# Substitutions in a minibinder against a nuclear transport factor 2 family protein

The target is a nuclear transport factor 2 family protein from Microbacteriaceae.

Target sequence: MLPLEKRIAHIEDQLAIYQIISGYGPSADSGSTQSTVDQWSEDGAYVVDGVGEFRGHAALESLFEGELHQGYIHQGSAHVNSLPHVVLDGDRAIATNYQHLYIWEGAGARVVRSVATRWEFERRENGWKVVVRANALLDGREAGRTLLGRASEVSPTPAR

Starting binder sequence: SEKEVKEALEEAKKEIKENPELYDRMFPLESSSGTYAVAYSPETGKVSLYTNRGQYLAKEPLN

This is the structural model for those sequences.
């Protein structure tokens, strides 16, 4: 059994990770671009499987201020993150969850997409930061299942 | 180059018109000048083009 202060620190780290992931949807859907981008480290990336990598705050800002995201939020969007599975390893953490995007369409909300999401975190001077957030569409192709199957891996995704 | 970006954007518009299922996501476009990331917003009617490294390049109406 670990000493009490290490057990408490582990719980605090787990809760901090939950807070970041649960806060993404509200910040993105409210158009709070700076709050959203601040979840990432300065060199952090958003990686969309098979599409591209948005590395650094400038690229992330252009993504969240882009026509696709802005179109969604003005139509009426909810980026819903499931409770993540978290693996803590010292100053690093891996979280895996599902994200569902709902968009308002006339008579109600429709699920636009479901993605597998892997979050790679590092503890920095100002708290936990997202270093890599990778997603893959859950459309029956292998990429989504492969990303979910890596849930217990703590090794970082290689830089591009 | 400006010519390569315009060509890629026209290819993207063609893909969107031919494959309407791409409307609700970002997708890759392979052009002679390289790979791009494309986004289309049905809400605004505009097509956006990025490098596959996330650099914003251009935005135009679909029609």
């Amino acid at each position: 059994m670990l000493p009490l202060e290490k057990r408490i620190a582990h719980i605090e780290d787990q809760l901090a990770i939950y807070q970041i992931i649960s806060g993404y949807g509200p910040s993105a859907d409210s158009g709070s671009t700076q709050s959203t981008v601040d979840q990432w480290s300065e060199d952090g990336a958003y990686v969309v499987d098979g599409v591209g990598e948005f590395r650094g705050h400038a690229a992330l800002e252009s993504l969240f201020e882009g026509e696709l995201h802005q179109g969604y939020i003005h139509q009426g969007s909810a980026h819903v993150n499931s409770l993540p599975h978290v693996v803590l390893d010292g100053d690093r953490a891996i979280a895996t969850n599902y994200q569902h995007l709902y968009i308002w369409e006339g008579a109600g909300a429709r699920v636009v997409r479901s993605v597998a999401t892997r979050w790679e975190f590092e503890r920095r001077e100002n708290g936990w930061k997202v270093v890599v957030r990778a997603n893959a569409l859950l459309d029956g192709r292998e990429a989504g299942r492969t990303l979910l199957g890596r849930a217990s891996e703590v090794s970082p995704t290689p830089a591009r | 180059s400006e010519k390569e970006v315009k060509e890629a954007l026209e290819e993207a518009k063609k893909e969107i018109k031919e494959n309407p299922e791409l409307y609700d996501r970002m997708f890759p476009l392979e052009s002679s000048s390289g790979t791009y990331a494309v986004a289309y917003s049905p809400e605004t009617g505009k097509v956006s083009l990025y490098t596959n490294r996330g650099q914003y390049l251009a935005k135009e109406p679909l029609n």

Every structure and effect reported here is a computed prediction rather than a measurement.

## The edges of the binder's sheet and loops

Round 1 gives the binder leucine in place of Tyr23 and methionine in place of Arg53. These loop residues only graze the target, Tyr23 at Leu68 and Arg53 at Glu53, Phe54, Arg55 and Arg160. The variant's predicted grip is looser than that of the starting design, which remains the baseline. No reliable binding mode emerges, and such faint original contacts do not explain the loss.

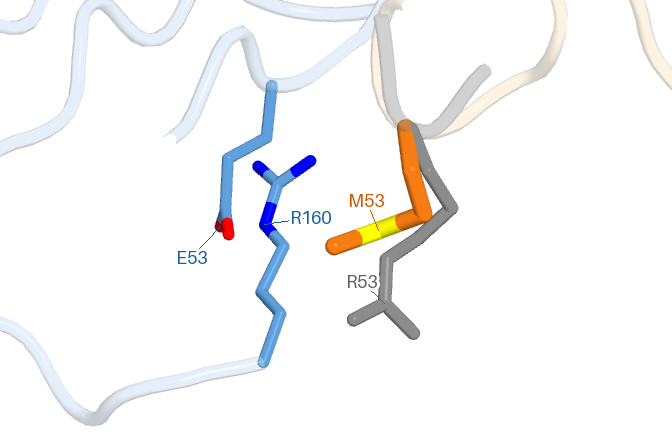
Methionine (orange) in place of binder Arg53 (gray), overlaid on the baseline pose, with target Glu53 and Arg160 (blue). The close-ups each come from a single predicted structure, whose polar contacts are dashed; only those that persist from model to model count as bonds in the text.

Round 2 puts tyrosine in place of Pro28, which rests on target Gly50 and Val51 from the first strand, and lysine in place of the peripheral Arg53. Modelled engagement of the target wanes sharply, and both are discarded. The binder cannot be placed with confidence; tyrosine may be too bulky here, although neither substitution is tested alone.

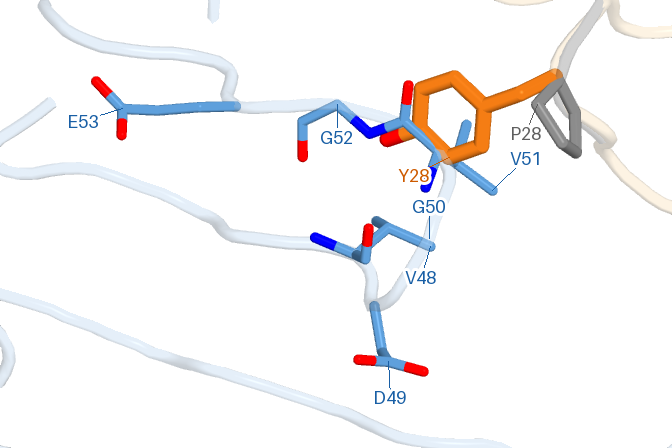
Tyrosine in place of binder Pro28, overlaid on the baseline pose, with target Val48 through Glu53.

Round 3 introduces aspartate in place of Glu43, a loop residue against target Gly71, and asparagine in place of Lys46, a third-strand residue against target Glu67. The variant is predicted to perform about on par with the baseline and is not adopted. Both contacts persist and Asn46 adds a hydrogen bond to target Glu67, suggesting that shorter polar side chains are tolerated here.

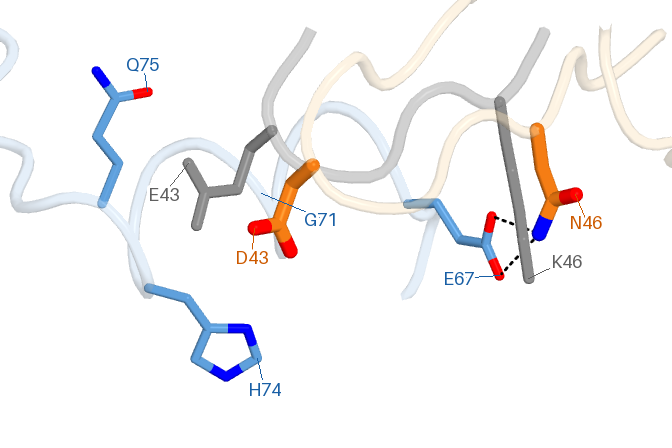
Aspartate in place of binder Glu43 and asparagine in place of Lys46, with target Glu67, Gly71, His74 and Gln75.

Round 4 has tyrosine in place of first-strand Phe27 and asparagine in place of loop Tyr56, which brush target Val51 and Ser62, respectively. The computed grip is looser, so the baseline stands. No dependable pose results, and these marginal contacts leave the cause unclear.

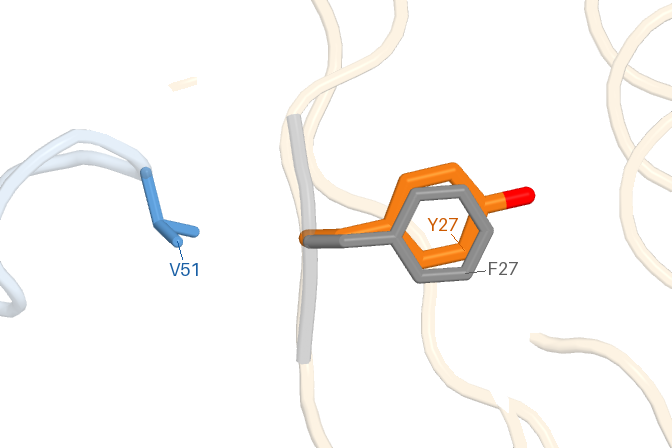
Tyrosine in place of binder Phe27, with target Val51.

## Around target Val51 and Phe54

Round 5 brings lysine in place of Glu10, a helix residue with no lasting target contact, and arginine in place of Asn52, a loop residue hydrogen-bonded backbone to backbone with target Glu53. Predicted engagement intensifies, and both substitutions enter the baseline.

Arg52 keeps that bond, lies against target Val51 and hydrogen-bonds to its backbone. Elsewhere, binder Ser41 shifts from target Glu67 to Leu68, binder Thr44 stops packing against target Glu67, and binder Asp24 loses its salt bridge to target Arg110. Since Lys10 makes no steady contact, arginine's reach is the likelier cause, though it is not isolated.

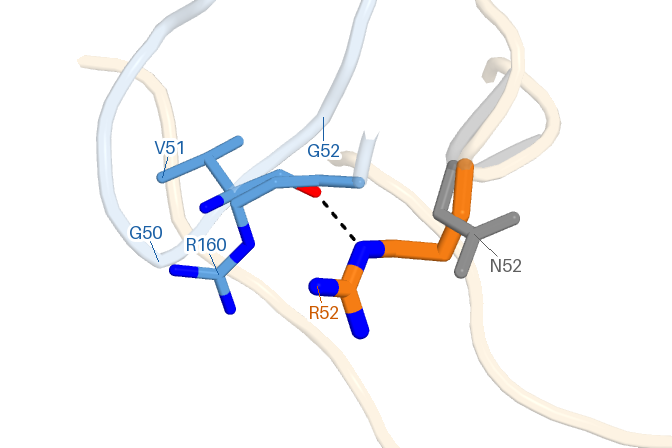
Arginine in place of binder Asn52, with target Gly50, Val51, Gly52 and Arg160.

Round 6 sets aspartate in place of Ala37, which lightly touches target Val51 from the second strand. The variant is expected to perform far worse than the baseline and is dropped. It has no convincing pose, plausibly because a carboxylate beside valine gives up water without gaining a polar partner.

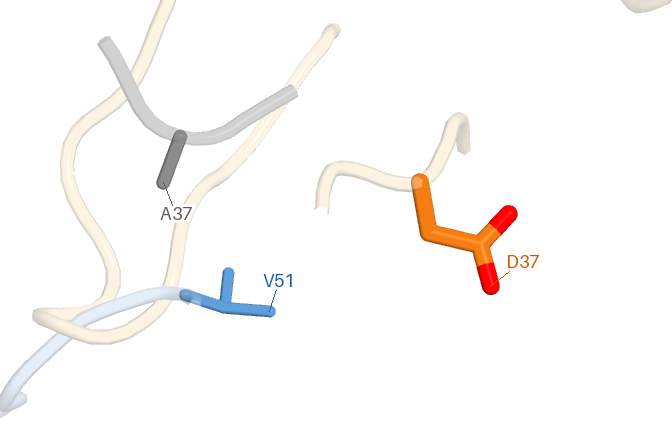
Aspartate in place of binder Ala37, overlaid on the baseline pose, with target Val51.

Round 7 combines glutamine in place of Met26 with valine in place of Tyr50. Both strand residues lean on target Phe54, and Met26 also meets target Leu63. The modelled grip is far looser, and neither substitution is kept. The binder's placement becomes uncertain, probably because a more polar side chain and a smaller one together cover this hydrophobic patch poorly.

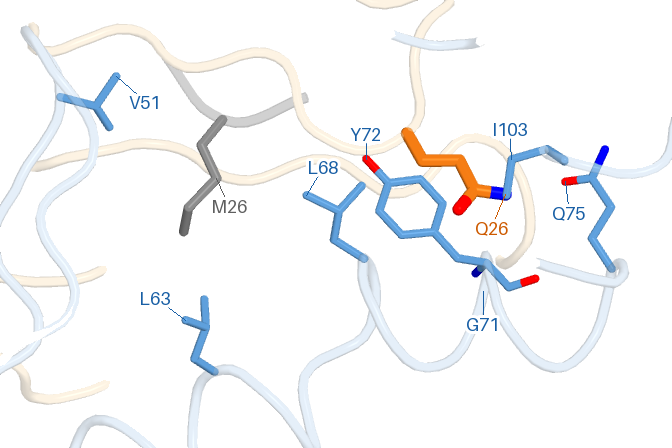
Glutamine in place of binder Met26, overlaid on the baseline pose, with target residues including Val51, Leu63 and Leu68.

## The first strand and the contacts around target Glu67 to Tyr72

Round 8 puts phenylalanine in place of both Arg25, which skims target Leu68 and Tyr72 from the first strand, and Thr44, which hydrogen-bonds to target Glu67 from a loop. Computed engagement wanes, leaving the baseline unchanged.

Phe25 meets target Val48 and Arg113, while Phe44 trades the hydrogen bond for contact with target Leu68, Gly71 and Tyr72. Binder Glu43 pairs with target Arg110 but nears the target's like-charged Glu105. Binder Asp24 loses its backbone bonds to target Tyr72 and Arg113 and its packing against that tyrosine, though it gains another hydrogen bond to it. The added aromatic contact may not repay the lost bonds.

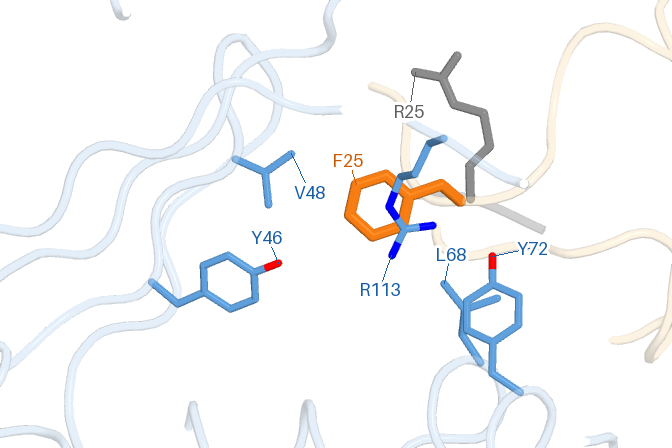
Phenylalanine in place of binder Arg25, with target Tyr46, Val48, Leu68, Tyr72 and Arg113.

Round 9 has glutamate in place of Met26, the partner of target Phe54 and Leu63, and methionine in place of Arg53, which grazes target Glu53 through Arg55. The variant is predicted to perform far worse than the baseline and is set aside. No reliable pose is found. A charge on the hydrophobic patch is a plausible cause, but Met53 also features in the loss in round 1.

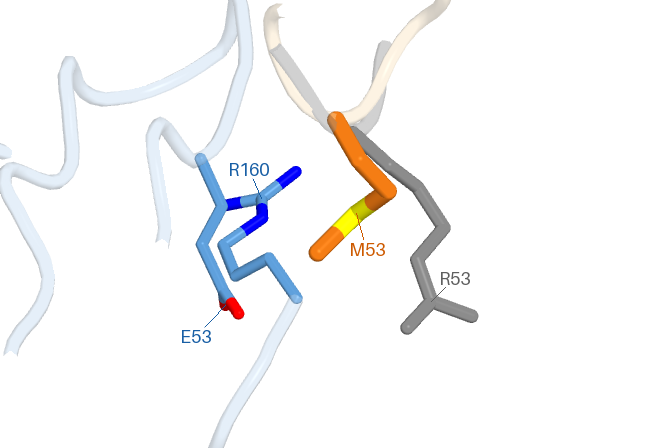
Methionine in place of binder Arg53, overlaid on the baseline pose, with target Glu53 and Arg160.

Round 10 tests lysine in place of Arg25, at the fringe of target Leu68 and Tyr72. The predicted grip is looser, so arginine stays. Lys25 touches the same residues just as lightly, and binder Ser41 and Thr44 regain packing against target Glu67; these contacts do not account for the decline.

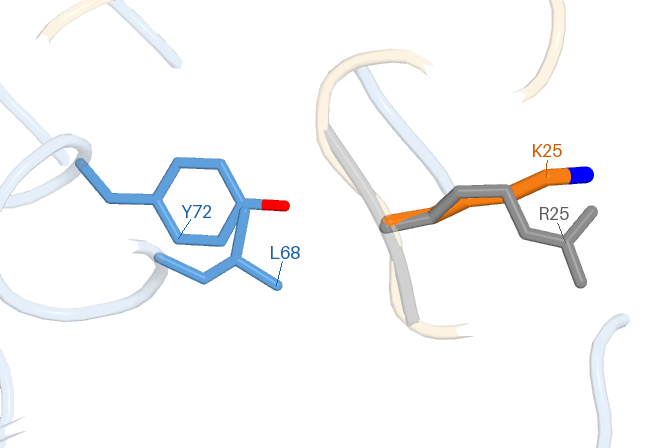
Lysine in place of binder Arg25, with target Leu68 and Tyr72.

Round 11 introduces arginine in place of Thr44, which hydrogen-bonds to target Glu67, and lysine in place of third-strand Ser48, which scarcely reaches that glutamate. Modelled engagement falls steeply, and the pair is discarded. The binding mode is unresolved. With binder Lys46 and Lys59 already at target Glu67, further long cations may bring crowding and repulsion.

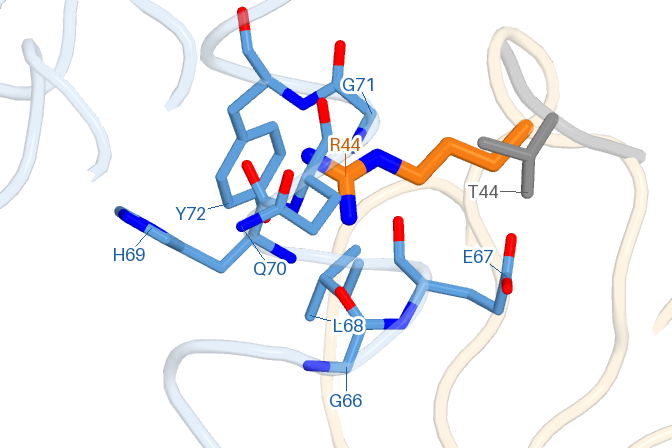
Arginine in place of binder Thr44, overlaid on the baseline pose, with target Gly66 through Tyr72.

Round 12 brings tryptophan in place of Asp24 and valine in place of Arg25. Asp24 lies against target Tyr72 and bonds through its backbone to target Tyr72 and Arg113, while Arg25 only skims the surface. Computed performance is far below the baseline, which is retained. No trustworthy pose remains, perhaps because a large ring and a branched neighbour displace those backbone bonds.

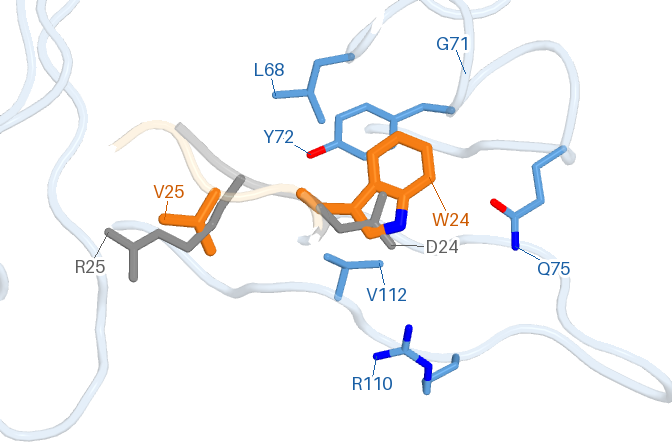
Tryptophan in place of binder Asp24 and valine in place of Arg25, overlaid on the baseline pose, with target residues including Leu68, Tyr72, Arg110 and Val112.

Round 13 sets glutamine in place of Arg25, with its faint contact to target Leu68 and Tyr72. The predicted grip is tighter, and this variant becomes the baseline. Gln25 hydrogen-bonds to target Arg113 and the backbone of target Val112, and binder Asp24 recovers its salt bridge to target Arg110. A neutral amide, able to donate and accept hydrogen bonds, probably suits the neighbouring target arginines better than arginine or lysine does.

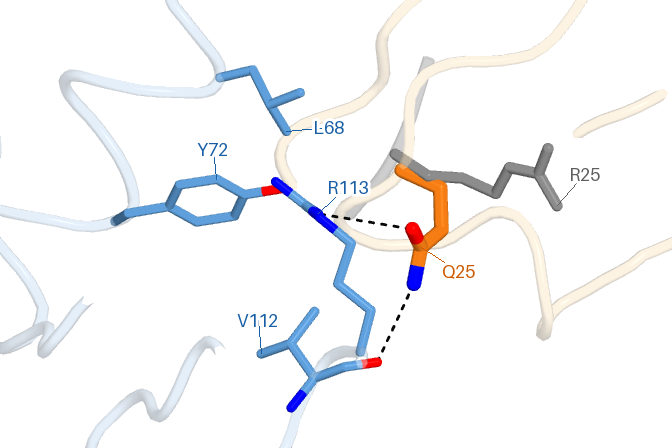
Glutamine in place of binder Arg25, with target Leu68, Tyr72, Val112 and Arg113.

Round 14 pairs lysine in place of Ala37, now seated on target Val51, with aspartate in place of Glu43, which meets target Gly71 and Gln75. Expected engagement wanes greatly, and neither is carried forward. The binder has no well-defined placement. Because Asp43 is tolerated in round 3, suspicion falls on Lys37, another charge beside the target's valine.

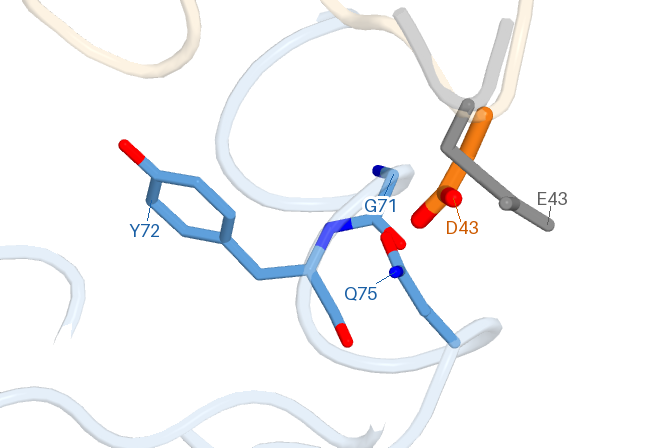
Aspartate in place of binder Glu43, overlaid on the baseline pose, with target Gly71, Tyr72 and Gln75.

Round 15 puts alanine in place of Glu43, against target Gly71 and Gln75, and glutamate in place of Ser48, just within reach of target Glu67. The variant is predicted to perform better than the baseline and replaces it.

Ala43 retains the contact with target Gly71. Glu48 lies along target Gly66 and Glu67 and hydrogen-bonds to the backbone of target Glu67 and Leu68, while binder Gln25 loses its bond to target Val112. The carboxylate may cap exposed backbone amides at the start of the target helix, although Ala43 could share the credit.

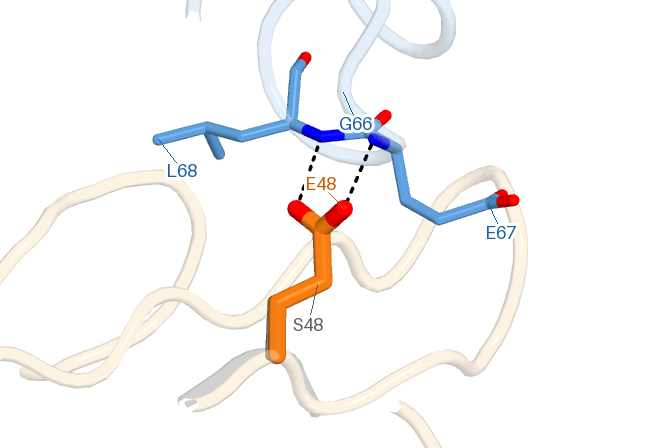
Glutamate in place of binder Ser48, with target Gly66, Glu67 and Leu68.

Round 16 tests proline in place of Gln25, which now only brushes target Leu68, Tyr72, Arg113 and Leu137. The modelled grip is far looser, so glutamine stays. No credible pose emerges. Proline lacks an amide hydrogen and restricts the backbone, so it may distort the strand between binder Asp24 and Met26.

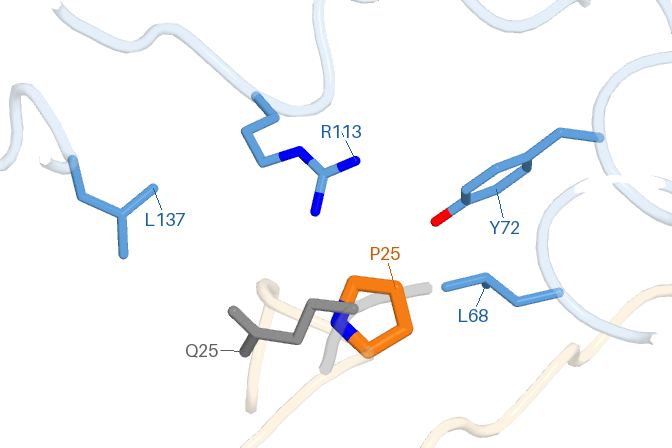
Proline in place of binder Gln25, with target Leu68, Tyr72, Arg113 and Leu137.

## The whole interface

The best design comes from round 15 and carries Lys10, Gln25, Ala43, Glu48 and Arg52. It is predicted to bind far better than the starting design, with a confidently modelled interface.

Final binder sequence: SEKEVKEALKEAKKEIKENPELYDQMFPLESSSGTYAVAYSPATGKVELYTRRGQYLAKEPLN

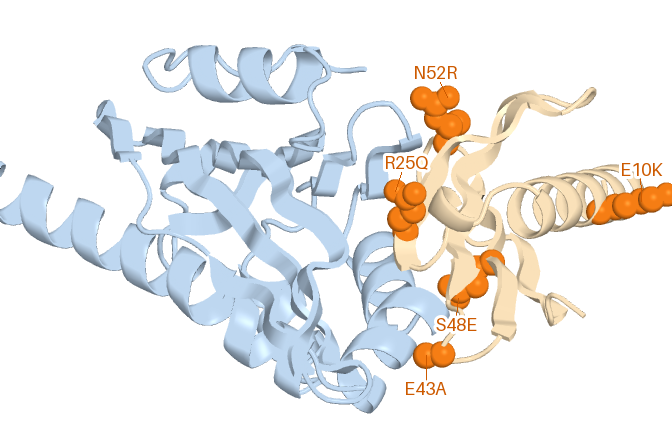
The final complex, with the target pale blue, the binder pale orange and side chains that differ from the start as orange spheres.

The predictions favor an uncharged, largely nonpolar centre, where binder Met26, Pro28, Ala37, Ala39 and Tyr50 cover target Val51, Phe54, Leu63 and Leu68. Around it, they favor hydrogen bonds to the target's backbone, from binder Arg52 and Gly54 at the strand bearing target Val51 and Glu53, and from binder Glu48 at target Glu67 and Leu68. Binder Thr44, Lys46 and Lys59 supply polar and positive partners for target Glu67, and alanine suffices at binder position 43. Near target Tyr72, Arg110 and Arg113, the preferred binder residues are the acidic Asp24 and a neutral amide at position 25.

The predictions disfavor aspartate at binder position 37 and lysine or proline at 25. On the less certain evidence of paired substitutions, they also argue against lysine at 37, polar or charged replacements at 26, a smaller side chain at 50, bulky rings at 24, 25, 28 and 44, and added positive charge at 44 and 48.